Editing a nanobody against a Catenibacterium helix-turn-helix protein

An arginine projects from a helix of the target, offering both a positive charge and a long hydrocarbon stem beside a small alanine. The target is a helix-turn-helix domain-containing protein from Catenibacterium, and the binder is a 115-residue nanobody. Every structure and every effect on binding described here is computed, not measured.

Target sequence: MKDEYYKVVGTFFKEKRAVKGVSVNDSAVAVDHAKTWYYDVETGRCRIFLKDTIALCKYFNTDLNELQEYLNNHYYNKK

Starting binder sequence: QVQLQESGGGLVQPGGSLRLSCAASGSISSIIFMGWYRQPPGKQREWVATIYRDGSIKYADSVKGRFAISRDNAKNTVYLQMNDLKPEDTAVYYCNADLDEDQSWGQGTQVTVSS

The predicted pose of the binder on its target:
């Protein structure tokens, strides 16, 4: 089991959720999905679509540029 | 169900230090991360610091270098060491635990930094 890209994406959203101080359920409701879907996003079991990625970025007050920078530092530039 | 019990708040002079504690009990195996938030008088609650299950740590810019979060897994307790305290650090400090469905919050402990 190895989808390191989506595990890094999921960790990005988990960190943004911690800053916002909201639950998994709150986050799922905010983008019209089930809590199990959102949990799968955070754990890298979901290959999240662009539409949902943009929706989560808006909810967490972030953007695709920050996500790309996070991926550069934690996936592409792993040393 | 997770219950959180904060302690360590108080009155302190500028430049002083306090150590907050947050003991977790109940279904603690379900905790994803724990953290500290604060609510200054008349303002919205703001994030302070988070410690994740894997031990990684993040801080708000306003406290970086002055505050340190740590965890004692044997006691299921998270600490916030607050050094070089400033009047703007005055707030009710809340401990938070993130669970798979919801979050658990402590009752808060008052920190007052005043000369």
């Amino acid at each position: 089991m190895k989808d390191e890209y989506y595990k890094v994406v999921g960790t990005f959203f988990k960190e943004k959720r911690a800053v916002k101080g909201v639950s998994v359920n709150d986050s799922a409701v905010a983008v019209d999905h089930a809590k199990t879907w959102y949990y799968d996003v955070e754990t890298g079991r979901c290959r999240i679509f662009l539409k949902d990625t943009i929706a989560l970025c808006k909810y967490f007050n972030t953007d695709l540029n920050e996500l790309q920078e996070y991926l550069n530092n934690h996936y592409y530039n792993k040393k | 169900q997770v219950q959180l019990q904060e302690s360590g708040g108080g009155l302190v002079q500028p430049g002083g230090s306090l150590r907050l504690s947050c003991a977790a009990s109940g279904s603690i195996s379900s905790i994803i991360f724990m953290g500290w938030y604060r609510q200054p008088p008349g303002k919205q609650r703001e994030w302070v610091a988070t410690i994740y299950r894997d031990g990684s740590i993040k801080y708000a810019d306003s406290v970086k270098g002055r505050f340190a979060i740590s965890r004692d897994n044997a006691k299921n307790t998270v600490y916030l060491q607050m050094n070089d305290l400033k009047p703007e650090d005055t707030a009710v400090y809340y401990c938070n635990a993130d669970l798979d469905e919801d979050q658990s919050w402590g009752q808060g402990t008052q920190v007052t930094v005043s000369s």

Numbering runs sequentially along each chain, without an antibody scheme. The arginine is the target's Arg17, with Lys14, Glu15, Ala18 and Val19 as helical neighbors. The site continues through loop residues Gly21, Val22 and Ser23 to helical Val24, Lys35 and Tyr39.

The binder engages it with all three CDR loops and with its framework. There, Tyr37 hydrogen-bonds to the backbone of target Ala18 and rests against Gly21, Trp47 covers target Val19, and Lys58 pairs with target Glu15. Each mutant is built from, and compared with, the parent sequence, meaning the best design so far.

The first mutant combines F33I in CDR1 with Q103A in CDR3. Phe33 lies against target Lys14, Arg17 and Ala18, while Gln103 touches target Val22 and Ser23 and hydrogen-bonds to the Val22 backbone. Here's the takeaway for this pair: predicted binding deteriorates sharply. No reliable bound arrangement emerges. Losing the flat ring, the hydrogen-bonding amide or both could be responsible.

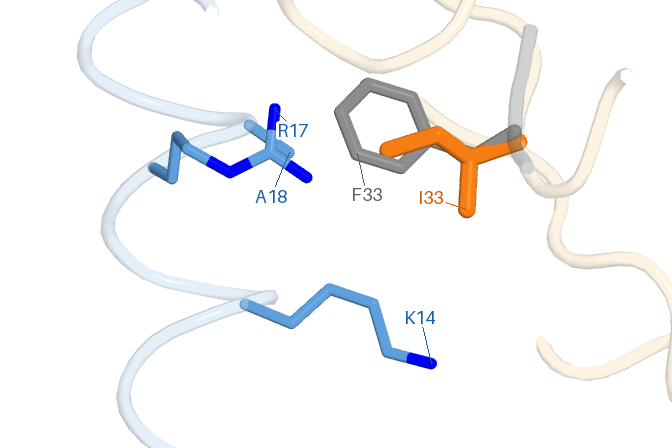
F33I laid onto the parent's pose, with the old side chain in gray, the new one in orange, and target Lys14, Arg17 and Ala18 in blue. Only one of the repeated predictions is pictured each time, with dashes for its possible hydrogen bonds; the text follows the consensus of the predictions, so the two can differ.

E101L replaces a CDR3 glutamate that lies along target Lys35 and forms a salt bridge with it. The E101L variant shows no real gain or loss in predicted binding, and the parent sequence stays. Leu101 only grazes target Ser23, Val24, Asn25 and Lys35, and binder Tyr52 slips away from target Ala18. The salt bridge from this position seems dispensable, perhaps because water competes well for both charges.

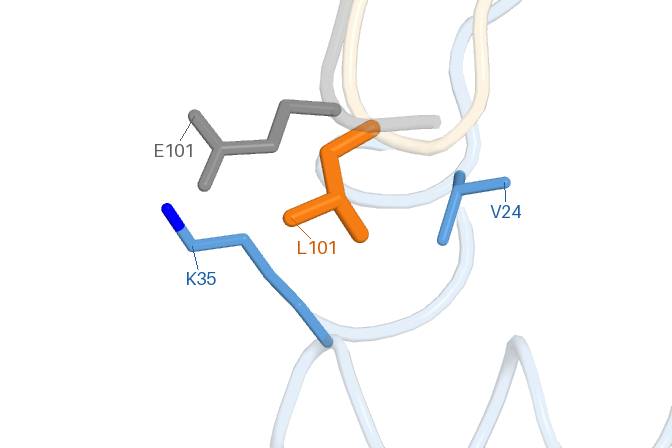
E101L beside target Val24 and Lys35.

L99P and D102N both alter CDR3, where Leu99 has no lasting contact with the target and Asp102 only brushes target Ser23. The prediction is that they render the binder far less potent than the parent sequence. The mutant cannot be placed on the target with confidence. Proline may force an unsuitable bend in the loop, but its effect cannot be separated from the loss of charge at position 102.

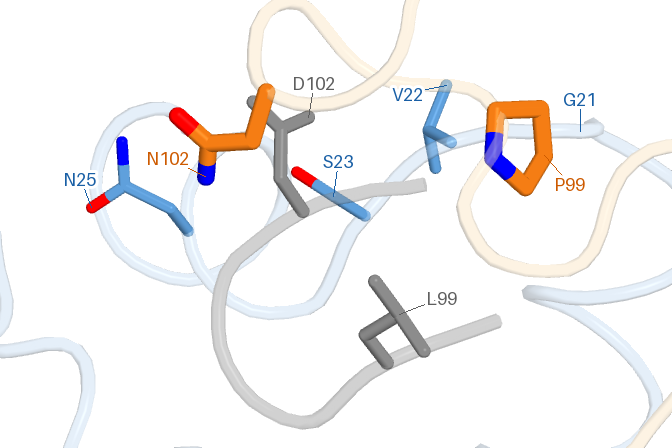
L99P and D102N laid onto the parent's pose, with target Gly21, Val22, Ser23 and Asn25.

L99G removes that same leucine side chain, this time with no accompanying edit. Relative to the parent sequence, L99G makes the nanobody a much poorer predicted binder. It has no dependable pose, and direct contacts do not explain the drop. Glycine frees the backbone, so it may loosen a loop that has to position its other residues against the target.

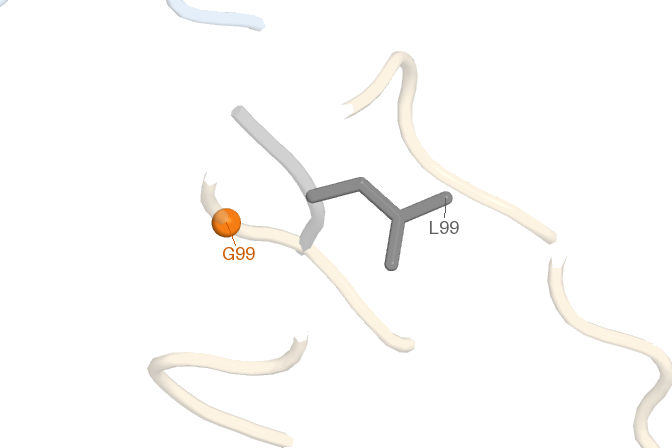
L99G laid onto the parent's pose, with no target residue close enough to draw.

F33Y adds a hydroxyl to the CDR1 ring that rests on target Lys14, Arg17 and Ala18. The binder with F33Y is a weaker predicted hit than the parent sequence. Tyr33 keeps only the Ala18 contact, and binder Tyr52 loses its hold on that alanine. A polar tip may be hard to accommodate where the ring meets the hydrocarbon stems of the lysine and arginine.

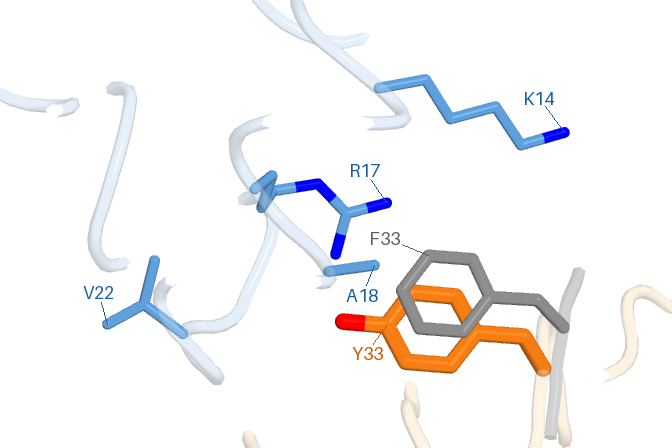
F33Y among target Lys14, Arg17, Ala18 and Val22.

Y52L changes the CDR2 tyrosine that leans on target Lys14, Glu15 and Ala18. The modelled interaction between the target and the Y52L variant suffers badly. No convincing complex forms. Leucine is hydrophobic but shorter and branched, and it probably cannot reproduce the tyrosine's reach or flat face along the helix.

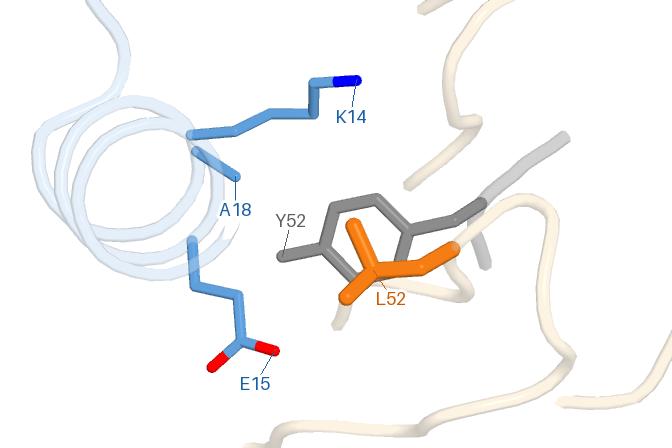
Y52L next to target Lys14, Glu15 and Ala18.

F33W puts a larger ring system where Phe33 meets target Lys14, Arg17 and Ala18. The takeaway for F33W is that predicted binding holds about steady, and the edit is not carried forward. Trp33 retains only Ala18, and binder Tyr52 again loses that residue. These are the same losses seen with tyrosine, so the contacts alone do not explain the different outcomes. Tryptophan's broader surface may compensate in a way that a hydroxyl cannot.

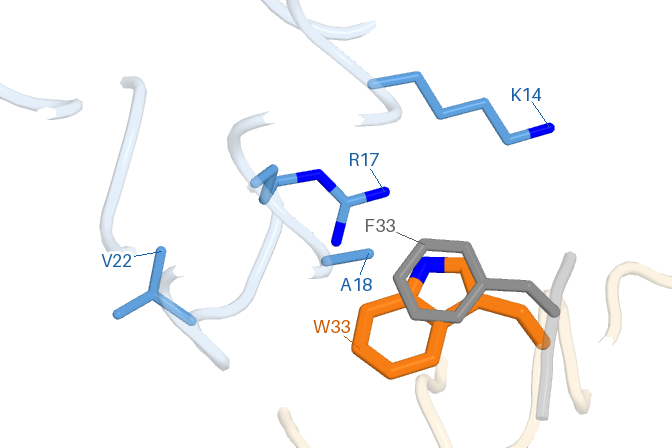
F33W with target Lys14, Arg17, Ala18 and Val22.

F33V comes paired with T50N in CDR2. Phe33 spans target Lys14, Arg17 and Ala18, whereas Thr50 only just reaches Ala18. This variant is one to drop, as it is predicted to bind far worse. Its placement is too uncertain to read contacts from. The result fits a need for an aromatic ring at position 33, although the more polar asparagine near the target's alanine could also contribute.

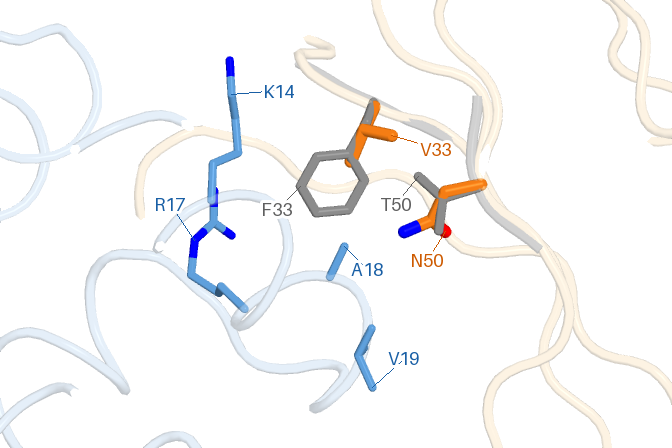
F33V and T50N laid onto the parent's pose, with target Lys14, Arg17, Ala18 and Val19.

Q103G removes the CDR3 side chain that lies against target Val22 and Ser23, at a position that hydrogen-bonds to the Val22 backbone. Q103G is expected to render the binder less potent than the parent sequence. No trustworthy pose results. Lost contact with the target's loop and extra flexibility in CDR3 are both plausible causes.

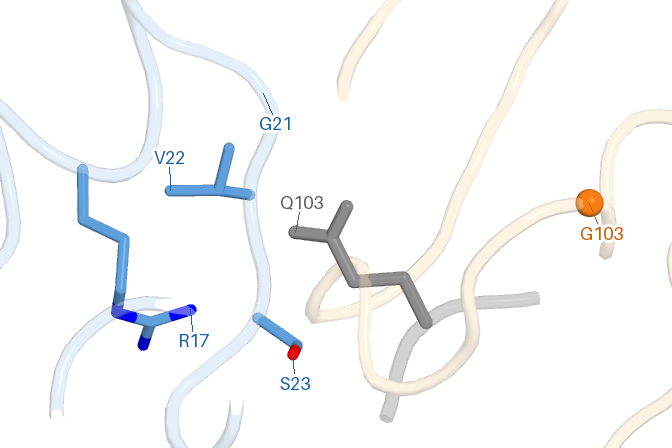
Q103G laid onto the parent's pose, with target Arg17, Gly21, Val22 and Ser23.

F33I and Y52V replace the rings that together cover target Lys14, Glu15, Arg17 and Ala18. Relative to the parent sequence, these edits make a far poorer binder in the prediction. The mutant finds no well-defined position. Neither edit is isolated here, but small branched side chains again appear to be poor substitutes for aromatic ones on this helix.

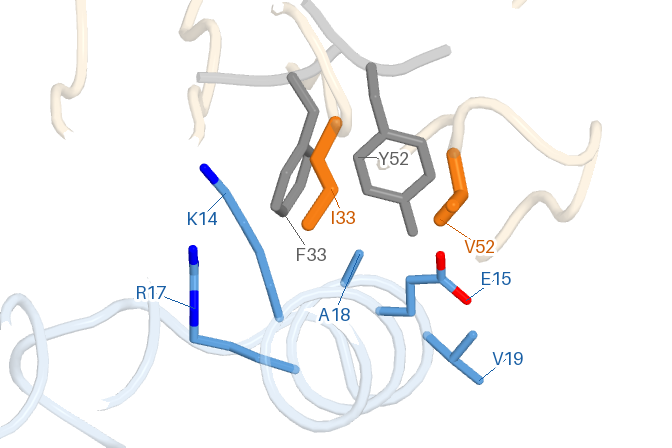
F33I and Y52V facing target Lys14, Glu15, Arg17, Ala18 and Val19.

D100G and E101L remove adjacent negative charges from CDR3. Asp100 lightly touches target Val24, and Glu101 makes the salt bridge to target Lys35. The binder with both edits is a stronger predicted hit and becomes the parent sequence. Gly100 skims target Val24 and Tyr39, Leu101 settles against target Lys35 and Tyr39, and binder Asp102 takes over the salt bridge. Meanwhile, binder Tyr52 loosens from target Ala18, and binder Gln103 fits less closely against target Val22.

Since E101L alone changes little, the gain appears to need D100G, either by itself or in combination. Glycine may let the loop turn so that the leucine finds nonpolar surface while Asp102 reaches the lysine's charge.

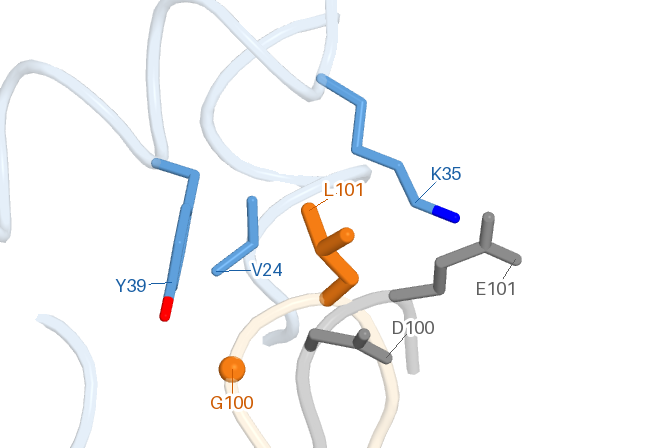
D100G and E101L with target Val24, Lys35 and Tyr39.

F33Y is now made in the new parent sequence, where Phe33 still contacts target Lys14, Arg17 and Ala18. The computed interaction with the target suffers greatly. Tyr33 once more holds only Ala18, which suggests that the altered CDR3 does nothing to help this spot accept a hydroxyl.

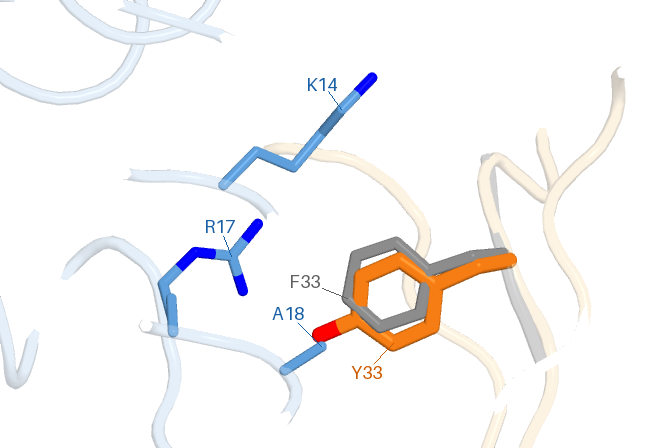
F33Y beside target Lys14, Arg17 and Ala18.

D98R reverses the charge of the CDR3 aspartate that forms a salt bridge with target Arg17. Here the takeaway is that predicted binding deteriorates severely. The model offers no credible complex. The likely reason is that a compact, attractive partner for Arg17 has become a bulky, repulsive one.

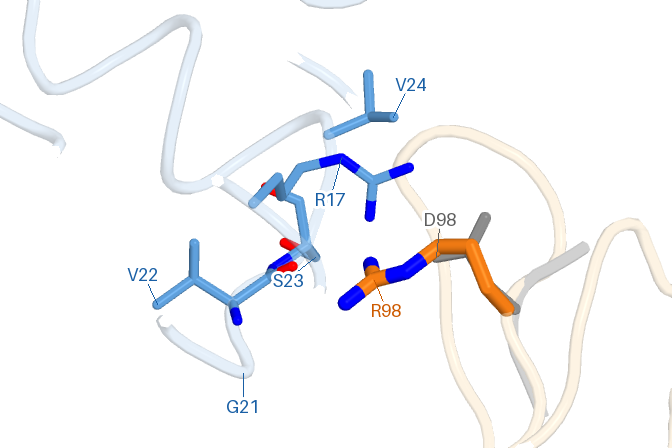
D98R laid onto the parent's pose, with target Arg17, Gly21, Val22, Ser23 and Val24.

D98N swaps the same partner of target Arg17 for a neutral amide of nearly identical shape. The D98N variant is another to drop, with much worse predicted binding. It too lacks a reliable pose. Because asparagine preserves size and can still hydrogen-bond, this mutant points to the negative charge itself as the important feature.

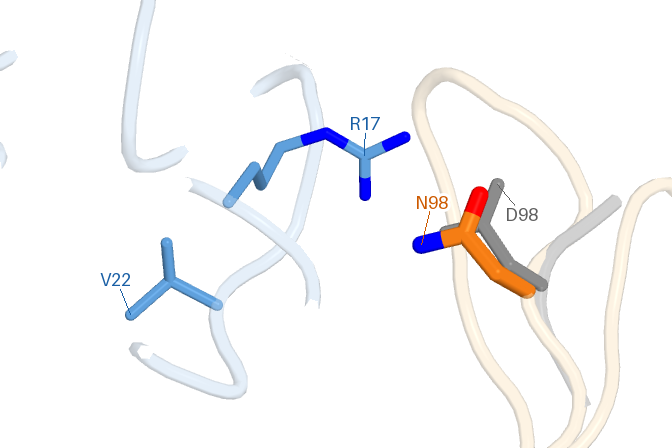
D98N laid onto the parent's pose, with target Arg17 and Val22.

Y52K places a positive charge in CDR2, where Tyr52 now makes only glancing contact with target Lys14, Glu15 and Ala18. By the prediction, Y52K renders the binder far less potent than the parent sequence. No clear binding mode appears. A lysine could in principle pair with target Glu15, but it would also lie near target Lys14. Taken with Y52L, the result suggests that the ring matters more than its light contacts imply, perhaps by supporting the binder's own surface.

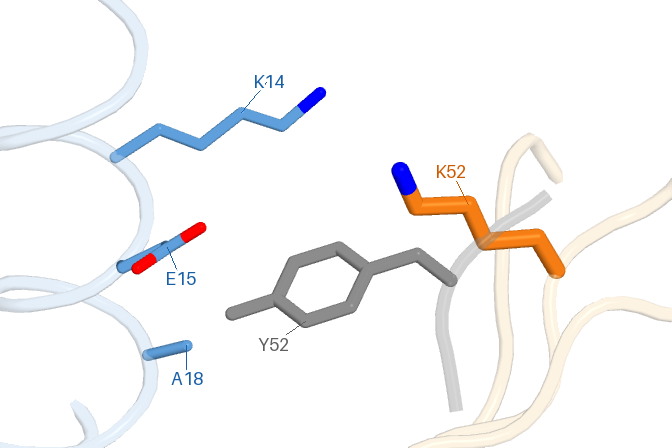
Y52K near target Lys14, Glu15 and Ala18.

Q103R lengthens the CDR3 residue that hydrogen-bonds to the backbone of target Val22 and touches Ser23, and gives it a positive charge. Relative to the parent sequence, Q103R makes a poorer predicted binder. Arg103 hydrogen-bonds to the backbones of target Gly21 and Val22 and lies against Val22 and Ser23. However, its charge sits close to target Arg17, and binder Asp102 loses its salt bridge to target Lys35. These electrostatic costs probably outweigh the added contact.

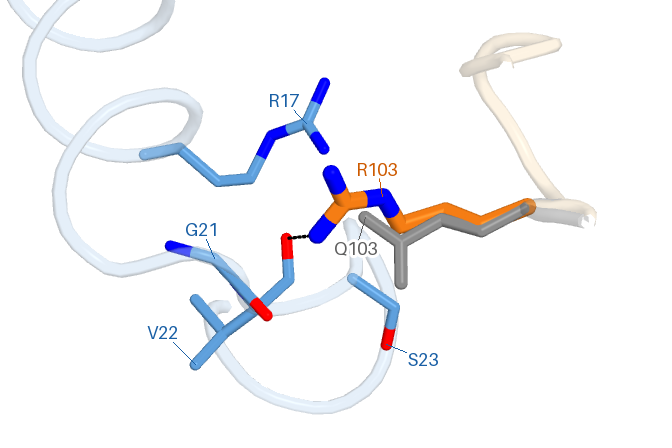
Q103R with target Arg17, Gly21, Val22 and Ser23.

F33Y is combined with G100T, changing the ring on target Lys14, Arg17 and Ala18 and the glycine that skims target Val24 and Tyr39. The binder with this pair is a much weaker predicted hit than the parent sequence. Tyr33 again keeps only Ala18. Thr100 rests on target Tyr39 and binder Gln103 regains its fit against target Val22, but binder Leu101 leaves Tyr39 and the Asp102 salt bridge breaks. Threonine may disturb the loop shape that glycine allows, though F33Y alone is damaging enough that the share due to G100T is unknown.

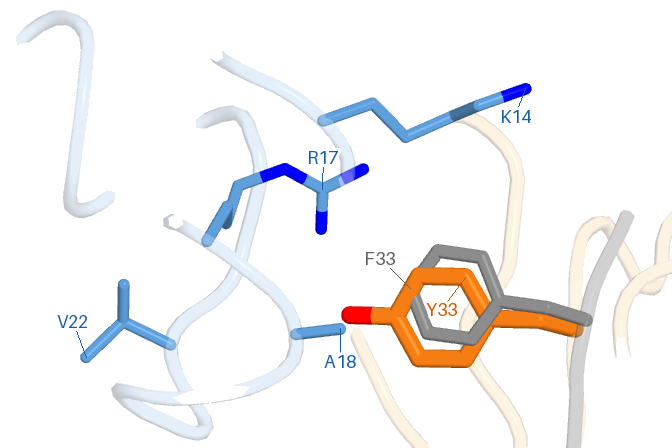
F33Y in the double mutant, with target Lys14, Arg17, Ala18 and Val22.

L99D puts a negative charge in place of the CDR3 leucine that has no lasting target contact. The predicted interaction between the target and the L99D variant benefits, and the edit is kept. Asp99 makes no steady contact either, but binder Gln103 closes back onto target Val22. The effect therefore seems indirect. Aspartate may favor a useful loop shape, suit a solvent-facing position better, or add attraction toward a site bearing lysines and an arginine.

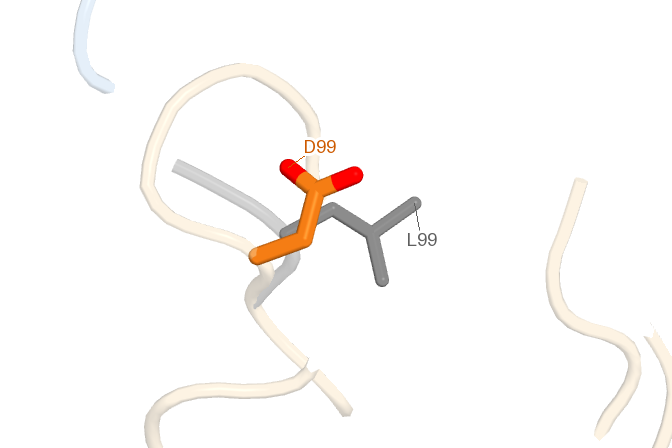
L99D, with no target residue near enough to be drawn.

The best design carries L99D, D100G and E101L. It is predicted to bind far better than the starting nanobody, with moderate confidence in the modelled interface.

Final binder sequence: QVQLQESGGGLVQPGGSLRLSCAASGSISSIIFMGWYRQPPGKQREWVATIYRDGSIKYADSVKGRFAISRDNAKNTVYLQMNDLKPEDTAVYYCNADDGLDQSWGQGTQVTVSS

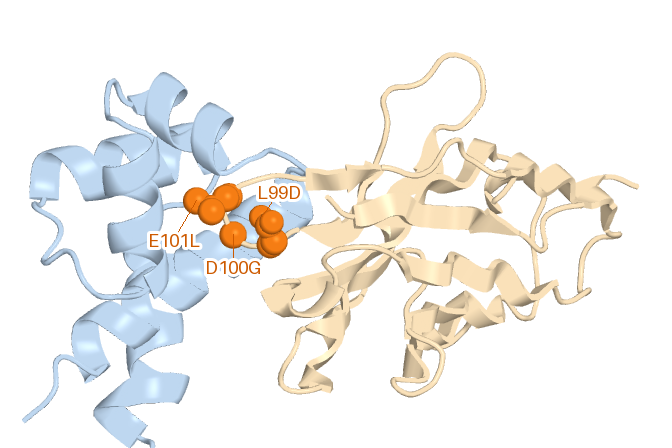
The whole final complex, with the target in pale blue, the binder in pale orange, and the side chains that differ from the start as orange spheres.

The predictions favor a binder that meets the target's Arg17 helix with aromatic rings and a negative charge. Binder position 98 needs its aspartate opposite Arg17, with neither asparagine nor arginine serving. Position 33 suits phenylalanine and tolerates tryptophan, whereas every mutant with tyrosine, isoleucine or valine there fares worse. Position 52 favors tyrosine, which ends up against target Glu15, over leucine or lysine. Framework Tyr37 and Trp47 keep their contacts in the final model, although no edit tests them.

In the rest of CDR3, the predictions favor aspartate at 99 and the combination of glycine at 100 with leucine at 101. In that arrangement Leu101 covers target Lys35 and Tyr39, Asp102 pairs with target Lys35, and a neutral Gln103 hydrogen-bonds to the backbone of target Val22 and Ser23. They argue against glycine at 99 or 103, against giving up the aromatic rings, and against bringing positive charge close to the target's Arg17.